Antibody recognition of deoxyuridine 5'-triphosphate nucleotidohydrolase

A lysine projecting from a helix was the most distinctive residue of this site on deoxyuridine 5'-triphosphate nucleotidohydrolase, and both chains of the starting antibody Fv converged on it. All structures and binding effects described here were inferred by computation, and none was observed experimentally.

Target sequence: MGSNIPSLQVKKLVDTARAPTRGSAFAAGYDIYSAKETVIPAKGKALVDTGIAIAVPEGTYGRVAPRSGLASKHFIDTGAGVIDADYRGEVKVLLFNFSDVDFTINEGDRIAQLVLERIYTPEVEVVEELAESVRGAGGFGSTGN

Starting Fv: VH: QVQLQHSGGGLEQPGGSLRISCAASGFTVGNYHMSWVRQAPGKGLQWVSTITASRGQTHYADSVRGRFTVSRDTSKNMVYLQMNSLRVEDTALYYCVKEHITPDFWGQGTLVTVSS VL: DIQMTQSPATLSVSPGETVTLSCRASQSVESELAWYRHKAGQAPMILVSGGTERASGAPARFSGSGYGTEFTLTITSLQSEDFAVYYCLQHYSYPYTFGQGTKVEVK

Predicted starting complex, target first:
């Protein structure tokens, strides 16, 4: 595998869009910003515009993950969230609100994080038998002794 | 526009009680975490308490736990701090603070003086 | 509890200078860090949220950086209203804690 990953290419689609940012050199994810005010209803959901399109590097996909503070303090979680490497539409963030009060996302709020994850996508091969393994079909605690 | 109007400050004796209030306009109090932060004379800012948006859970600084109670009245769009068993060290300017994602808007404060 | 330590305690500077204030957390607060300017006789004003995001209404000369435990506030071209006390606040976990403040005063 290559020693360098290509850059994350980003296109701003509207003037209110913000490019993704990392909080530090070691941050796992990029902060993703809202392009406009959106209310997430109590016990409901909303699809929040980011105003950006991205090209994730080949061999990776983009995972939209919740921000820890929004999740822990405001009961906001992400839904769906797989961005294929060939997707060029606007990145939209599906947010669920598990609280009993409406939650307002303001323009420019950090609403999620984008994590780029390496994946393999080999051909699917259907077989009649699987090779045996040490664990086999065993579950937890299935080590032989 | 967001506004926070304070009332209820004043002078009390040690061991006394006082309730201070914060009237909000431009937003619904129940949709936000609301905090009290205080500043004693010559000192820095100190967080006192928070009431959370959703179920109204309350959190307190150790120095006031068991003596102060934060509450809200969503029908009147008010936040309260009931201060019991007051001590001289509770003397401070008390701020009501709105927290969206960050504590981002402060009222002008109300002065509470505790002296014998 | 998370201790917040600001440095320097006092900074004497002339108008028009650029300054950088520091705030260190005793453990990670991720991005749950805010900066405030507090002028005598006025309510504190938020300058930076989330460690790095200039607050709506805050002058463009303010910028924040940092994540986790180390944060800075930079003020370019100090104005007369910037001679004040600056606080950082972690709101990552209860109890919320402020730094002790940095006083920026005229030289």

Antibody residues are marked HC (heavy chain) or LC (light chain) and numbered sequentially along each chain; unmarked residues belong to the target. The lysine, Lys73, formed a salt bridge with HC Glu99 and hydrogen bonds with LC Tyr96 and the backbone of LC His91. HC His100 and HC Ile101 rested against Phe103, while light-chain glutamates paired with Arg18 and Arg67. Each variant was built from and compared with the reference, the best design up to that point.

The first variant combined HC p.Ser54Tyr, HC p.Ile101Arg and LC p.Glu53Trp, and predicted affinity fell sharply. No reliable binding mode emerged. HC Ile101 had lain against Leu70, Phe103 and Asp109, a partly hydrophobic spot that might resist a long charged side chain. The other substitutions, however, removed the partners of Asp100 and Arg18, so the cause remained open.

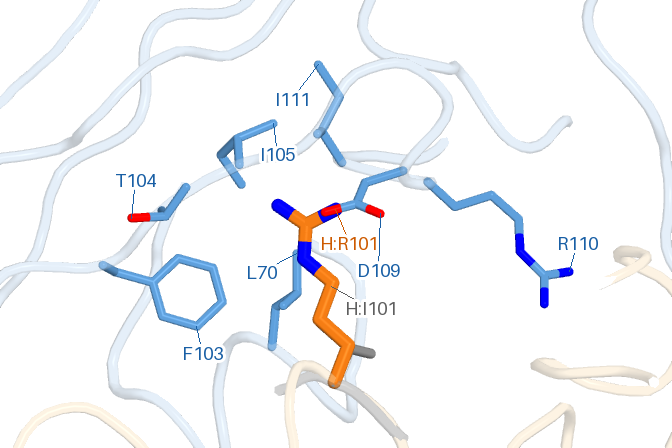
HC p.Ile101Arg near Leu70, Phe103 and Asp109, overlaid on the reference pose, with the old side chain gray, the new one orange and target residues blue. Throughout, dashed lines are the polar contacts of just the one model drawn; the description keeps to bonds found in a majority of the models.

LC p.Glu32Ile with LC p.Tyr96Ile was predicted to destabilize the complex severely. The glutamate had paired with Arg67 and the tyrosine had hydrogen-bonded to Lys73. Isoleucine side chains can do neither, which may explain why the antibody could no longer be placed with confidence.

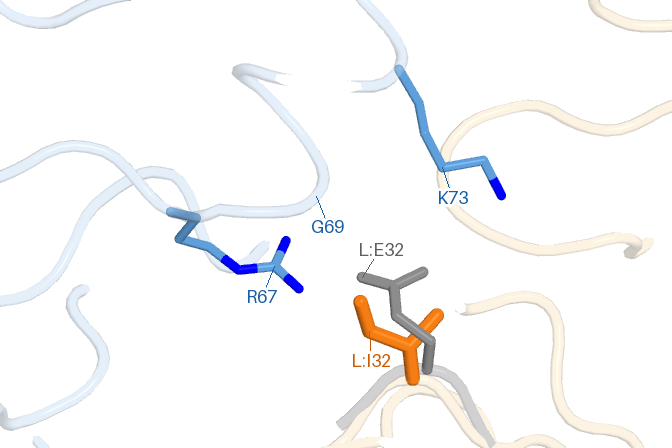
LC p.Glu32Ile near Arg67 and Lys73, overlaid on the reference pose.

With LC p.Gly50Pro and LC p.Gly51Gln, predicted affinity fell. The proline kept the backbone hydrogen bond to Arg110, and the glutamine reached Asp109. Although other contacts appeared, HC Ile101 parted from Asp109 and HC His100 lost its backbone bond to His74. Replacing two flexible glycines may have shifted the seating of the heavy chain.

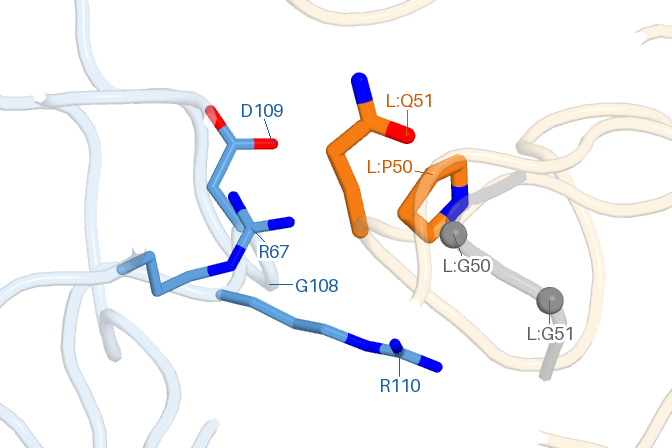
LC p.Gly50Pro and LC p.Gly51Gln near Asp109 and Arg110, with the reference overlaid on the new pose.

HC p.Asn31Leu, HC p.Arg55Lys and LC p.Tyr92Phe left predicted affinity essentially unchanged. The leucine settled against Val101, which asparagine had only grazed, while the two conservative replacements stayed at the margins. The substitutions were not retained.

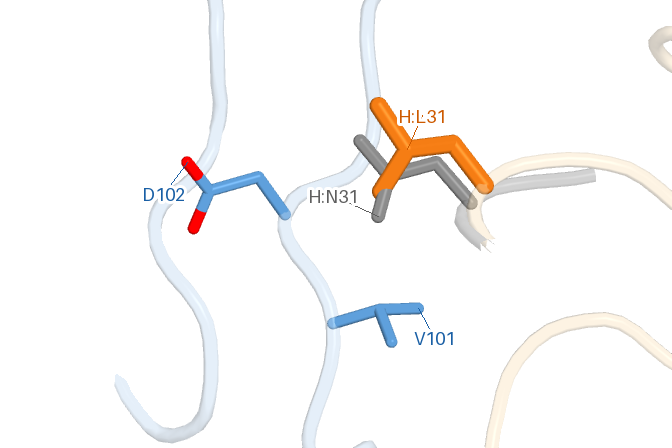
HC p.Asn31Leu beside Val101 and Asp102.

Pairing HC p.Gly30Thr with HC p.Ser54Ile brought a steep fall in predicted affinity and no dependable pose. HC Gly30 had skirted Val101, whereas HC Ser54 had touched Phe75 and hydrogen-bonded to Asp100. Loss of that hydroxyl, or crowding by either branched side chain, could have been responsible.

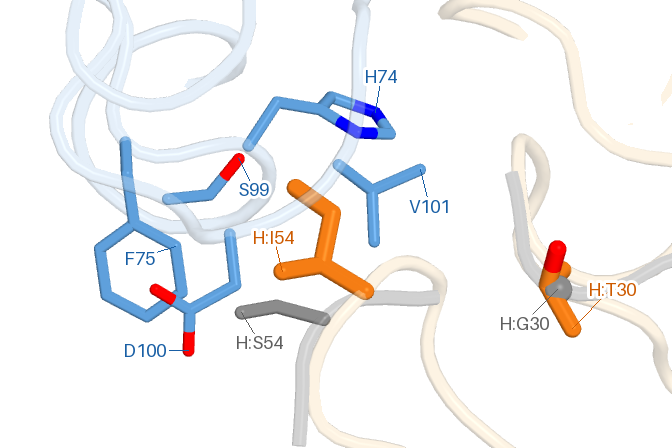
HC p.Gly30Thr and HC p.Ser54Ile near Phe75, Asp100 and Val101.

A variant carrying HC p.Asn31Arg, HC p.Ser54Arg and LC p.Ser31Asn was predicted to destabilize the complex greatly. Its new contacts could not be assigned. Of the replaced residues, only HC Ser54 had engaged the target substantially, suggesting that arginine was too large there, despite a charge suited to Asp100.

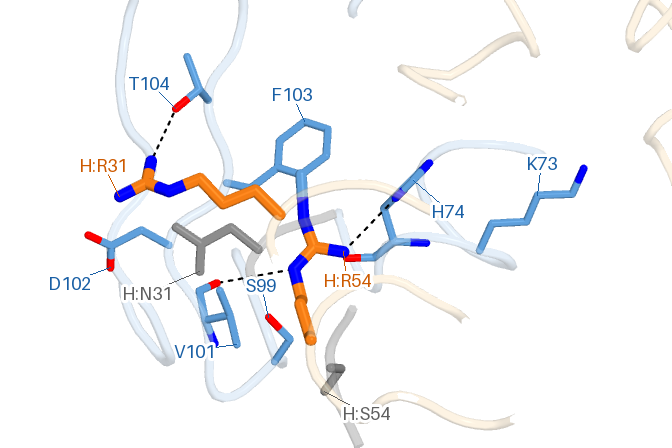
HC p.Asn31Arg and HC p.Ser54Arg near His74, Ser99 and Asp102.

After HC p.Gly30Trp, LC p.Gly50Gln and LC p.Thr52His, predicted affinity again fell sharply. All three added bulk, the first near Val101 and the others near Arg110. Crowding was plausible, but without a trustworthy pose it could not be located.

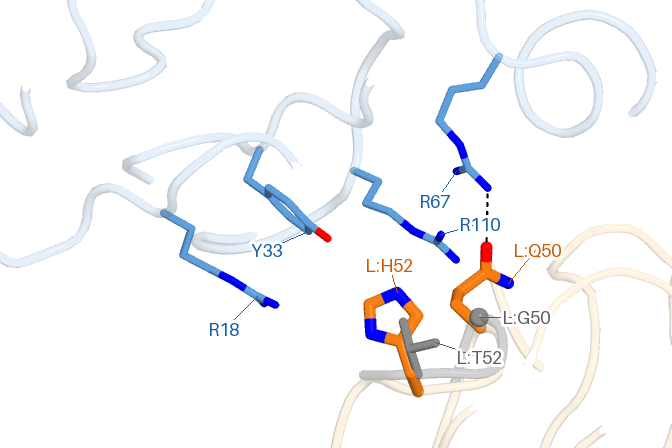
LC p.Gly50Gln and LC p.Thr52His near Tyr33, Arg67 and Arg110.

HC p.Ala53Ser and LC p.Ser49Ala together were predicted to leave the stability of the complex much as it was. The new serine grazed Val101, as the alanine had, and the light-chain substitution gave up only a glancing contact with Arg110. Neither side chain seemed to contribute much, and the starting design remained the reference.

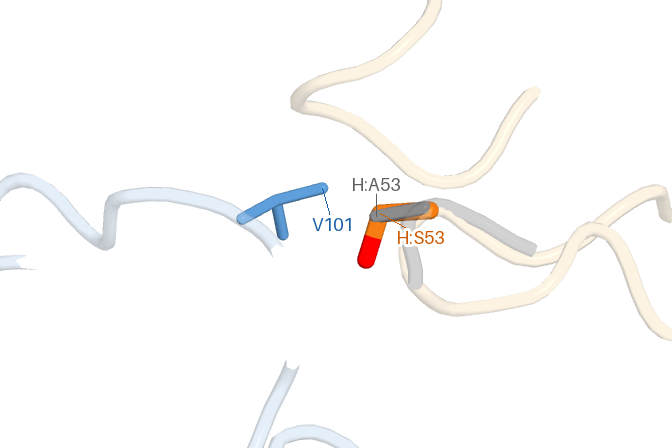
HC p.Ala53Ser beside Val101.

With LC p.Ser31Asp and LC p.Gly50Glu, predicted affinity rose. The serine had only brushed Arg67 and Arg110; aspartate formed salt bridges with both. LC Glu50 kept the backbone bond to Arg110, lay against that residue and also paired with Arg67, while LC Glu32 switched from Arg67 to Lys73. Better charge matching apparently outweighed the closeness of LC Asp31 to the target's own Asp31. This variant became the reference.

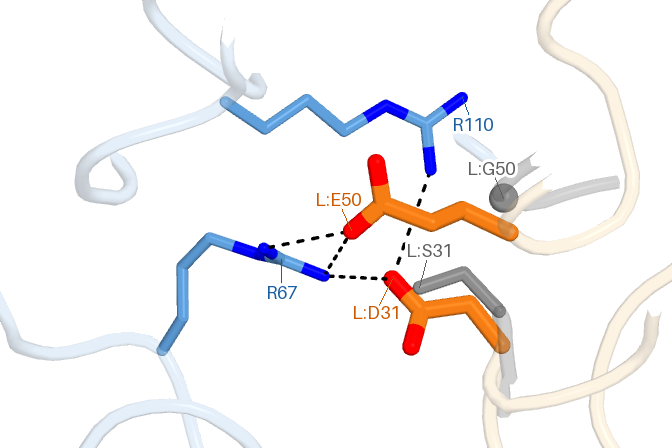
LC p.Ser31Asp and LC p.Gly50Glu beside Arg67 and Arg110.

The combination of HC p.His100Glu and LC p.Glu53Asp was predicted to destabilize the complex severely, and it yielded no credible binding mode. The histidine had rested on Phe103 and hydrogen-bonded to His74, Thr104 and Asp109, so glutamate may have set one carboxylate against another. In the reference, LC Glu53 had bridged Arg18 and Arg110 and bonded to Tyr33, a span that the shorter aspartate might not cover. The two effects could not be separated.

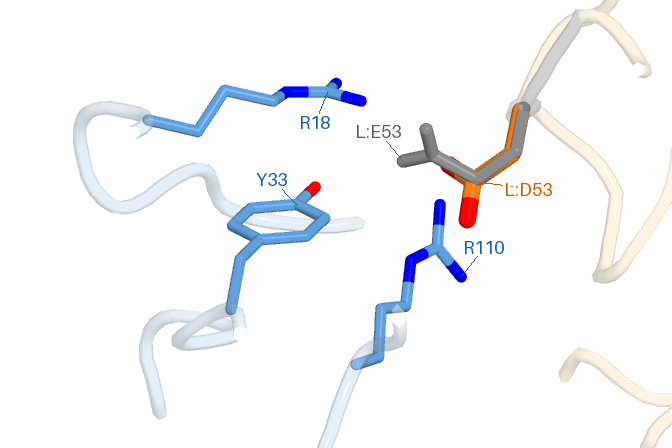
LC p.Glu53Asp near Arg18, Tyr33 and Arg110, overlaid on the reference pose.

When HC p.Asn31Ala and HC p.Arg55Pro accompanied the reversion LC p.Glu50Gly, predicted affinity fell. Glycine preserved the backbone bond to Arg110 but had no side chain to lie against it or to pair with Arg67. Proline removed a salt bridge that HC Arg55 had made with Asp100, and neighboring HC Ser54 lost its bond to the backbone of the same residue. The alanine stayed peripheral, so the lost polar contacts on either chain were the likelier cause.

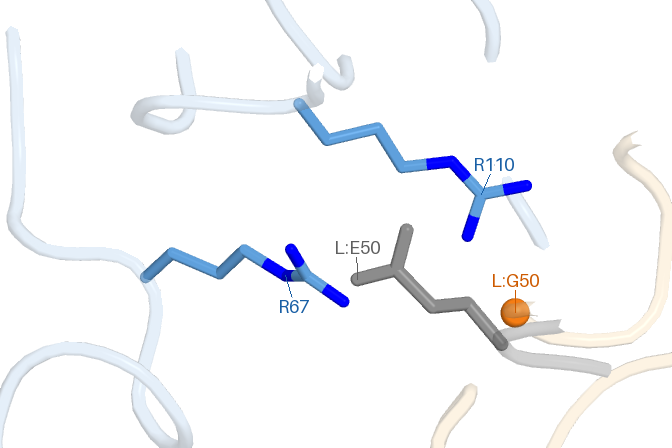
LC p.Glu50Gly beside Arg67 and Arg110.

LC p.Thr52Lys with LC p.Glu53Ala was predicted to destabilize the complex. The lysine reached Thr21, the backbone of Arg22 and the target's Asp31, but it put a positive charge near Arg110, where threonine had offered a hydrogen bond. Alanine kept none of the glutamate's contacts with Arg18, Tyr33 and Arg110. Although LC Glu50 gained a salt bridge to Arg110, repulsion and lost packing around that arginine may have counted for more.

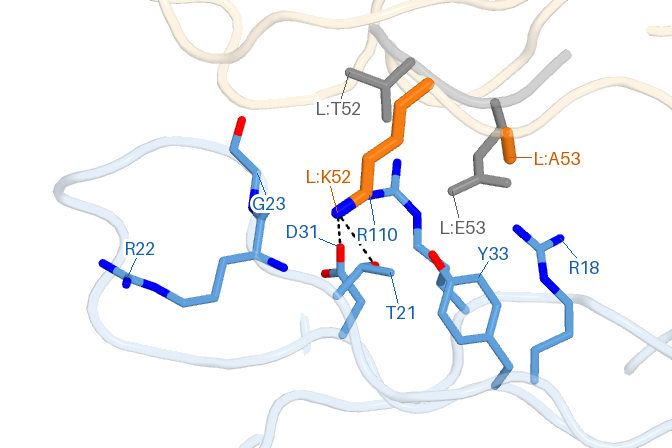
LC p.Thr52Lys and LC p.Glu53Ala among the target's Arg18, Thr21, Asp31, Tyr33 and Arg110.

After HC p.Arg55Phe and LC p.Glu53Thr, predicted affinity held roughly level. The phenylalanine gave up the salt bridge to Asp100, but it removed a like charge near Lys43, lay against Phe75, Ser99 and Asp100, and bonded to Asp100 through its backbone. Threonine replaced the glutamate's wider network with a hydrogen bond to Arg110. Either gains and losses balanced or these salt bridges were worth little. The reference was kept.

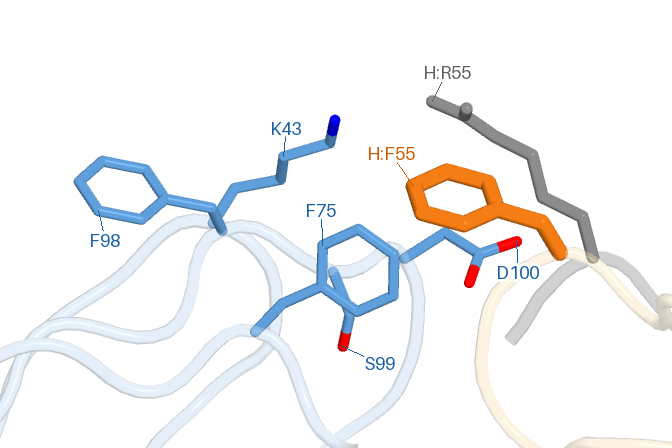
HC p.Arg55Phe near Lys43, Phe75, Ser99 and Asp100.

A variant carrying HC p.His33Tyr, LC p.Thr52Ser and LC p.Tyr92Asp was predicted to stabilize the complex. Like the histidine before it, HC Tyr33 bonded to the backbone of Lys73 and touched His74, but its larger ring also pressed against the lysine itself. Serine preserved the hydrogen bond to Arg110. LC Asp92 remained at the fringe of Lys73, though its charge may have suited that neighborhood. The added packing offered a plausible explanation, but no substitution was tested alone, and all three passed into the new reference.

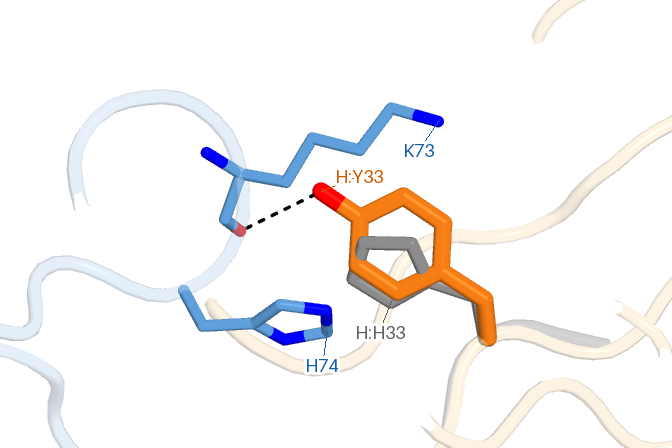
HC p.His33Tyr beside Lys73 and His74.

With HC p.Asn31Gln and LC p.Glu53Leu, predicted affinity rose. Glutamine, like asparagine, only skimmed Val101 and Asp102. Leucine surrendered the salt bridges to Arg18 and Arg110 and the contacts with the target's Tyr33, keeping just the packing against Arg110, while HC Ile101 regained contact with Asp109. The contacts did not readily explain the gain. Possibly, with other acidic residues already nearby, a nonpolar side chain covered the arginine at a lower cost in desolvation. Both substitutions were carried into the reference.

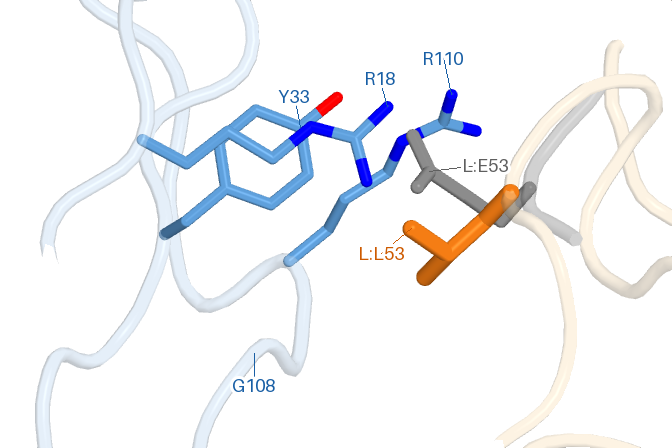
LC p.Glu53Leu near the target's Arg18, Tyr33 and Arg110.

HC p.Tyr33Phe with LC p.Tyr96His made no appreciable difference to predicted affinity. Phenylalanine still lay against Lys73 and His74 but lacked the hydroxyl that had bonded to the lysine's backbone. Histidine did not maintain the hydrogen bond of LC Tyr96, and HC Glu99 lost its salt bridge to Lys73. A new bond from the backbone of LC Asp92 to the lysine, and renewed contact between HC Ser54 and Phe75, may have compensated. Neither substitution was adopted.

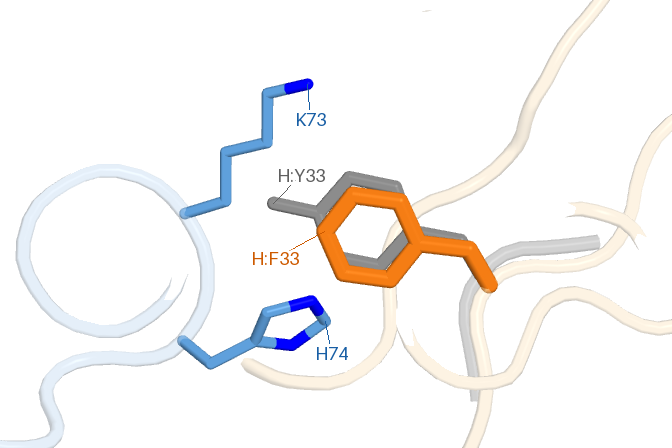
HC p.Tyr33Phe beside Lys73 and His74.

Together, HC p.Ser54Thr, LC p.Leu53Ile and LC p.Tyr96Thr were predicted to destabilize the complex. HC Thr54 touched Phe75 and Ser99 but did not reproduce the serine's hydrogen bond to Asp100. Isoleucine stayed against Arg110 and also reached the target's Tyr33. LC Thr96 lost hold of Lys73, which also lost its salt bridge to HC Glu99 and its packing against HC Tyr33. A looser enclosure of the lysine, the missing bond to Asp100, or both could account for the decline.

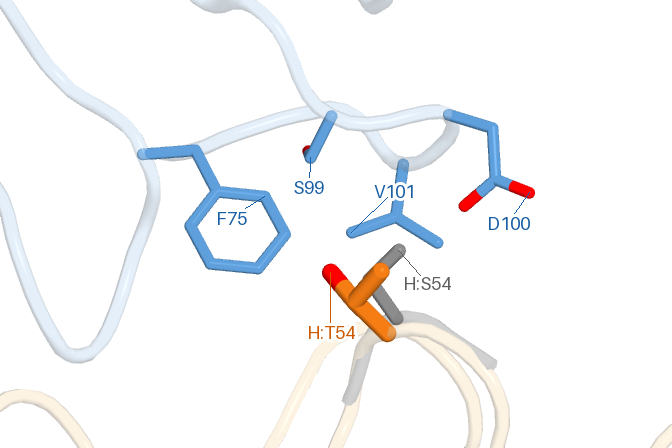
HC p.Ser54Thr near Phe75, Ser99 and Asp100.

The best design overall was therefore the reference carrying HC p.Asn31Gln, HC p.His33Tyr, LC p.Ser31Asp, LC p.Gly50Glu, LC p.Thr52Ser, LC p.Glu53Leu and LC p.Tyr92Asp. Its predicted affinity was far above that of the starting Fv, and its interface was modelled with confidence.

Final Fv: VH: QVQLQHSGGGLEQPGGSLRISCAASGFTVGQYYMSWVRQAPGKGLQWVSTITASRGQTHYADSVRGRFTVSRDTSKNMVYLQMNSLRVEDTALYYCVKEHITPDFWGQGTLVTVSS VL: DIQMTQSPATLSVSPGETVTLSCRASQSVEDELAWYRHKAGQAPMILVSEGSLRASGAPARFSGSGYGTEFTLTITSLQSEDFAVYYCLQHDSYPYTFGQGTKVEVK

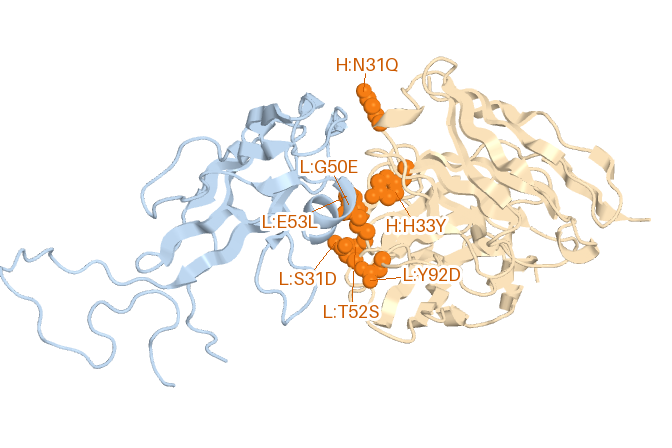
The whole final complex, with the target pale blue, the antibody pale orange and the side chains that differ from the start shown as orange spheres.

The predictions favored a binder that surrounded Lys73 with acidic and aromatic side chains. HC Glu99 and LC Glu32 supplied salt bridges, LC Tyr96 and the backbone of LC His91 supplied hydrogen bonds, and a ring at HC position 33 covered both the lysine and His74. Arg67 and Arg110 were best met by carboxylates at LC positions 31 and 50, with a small hydroxyl-bearing residue at LC position 52. LC position 53 needed no charge, and leucine lying against Arg110 sufficed. Around Phe103, the favored designs kept HC His100 as a hydrogen-bonding partner for Asp109 and hydrophobic HC Ile101 against Leu70, while HC Ser54 bonded to Asp100 nearby.

The predictions disfavored variants that placed an acid at HC position 100, a base at HC position 101 or LC position 52, or a nonaromatic residue at LC position 96. Every variant that enlarged HC Gly30 or HC Ser54 also lost predicted affinity. Because substitutions always came in groups, these preferences were inferred from combinations, and they were best supported where the pattern recurred, as it did for serine at HC position 54.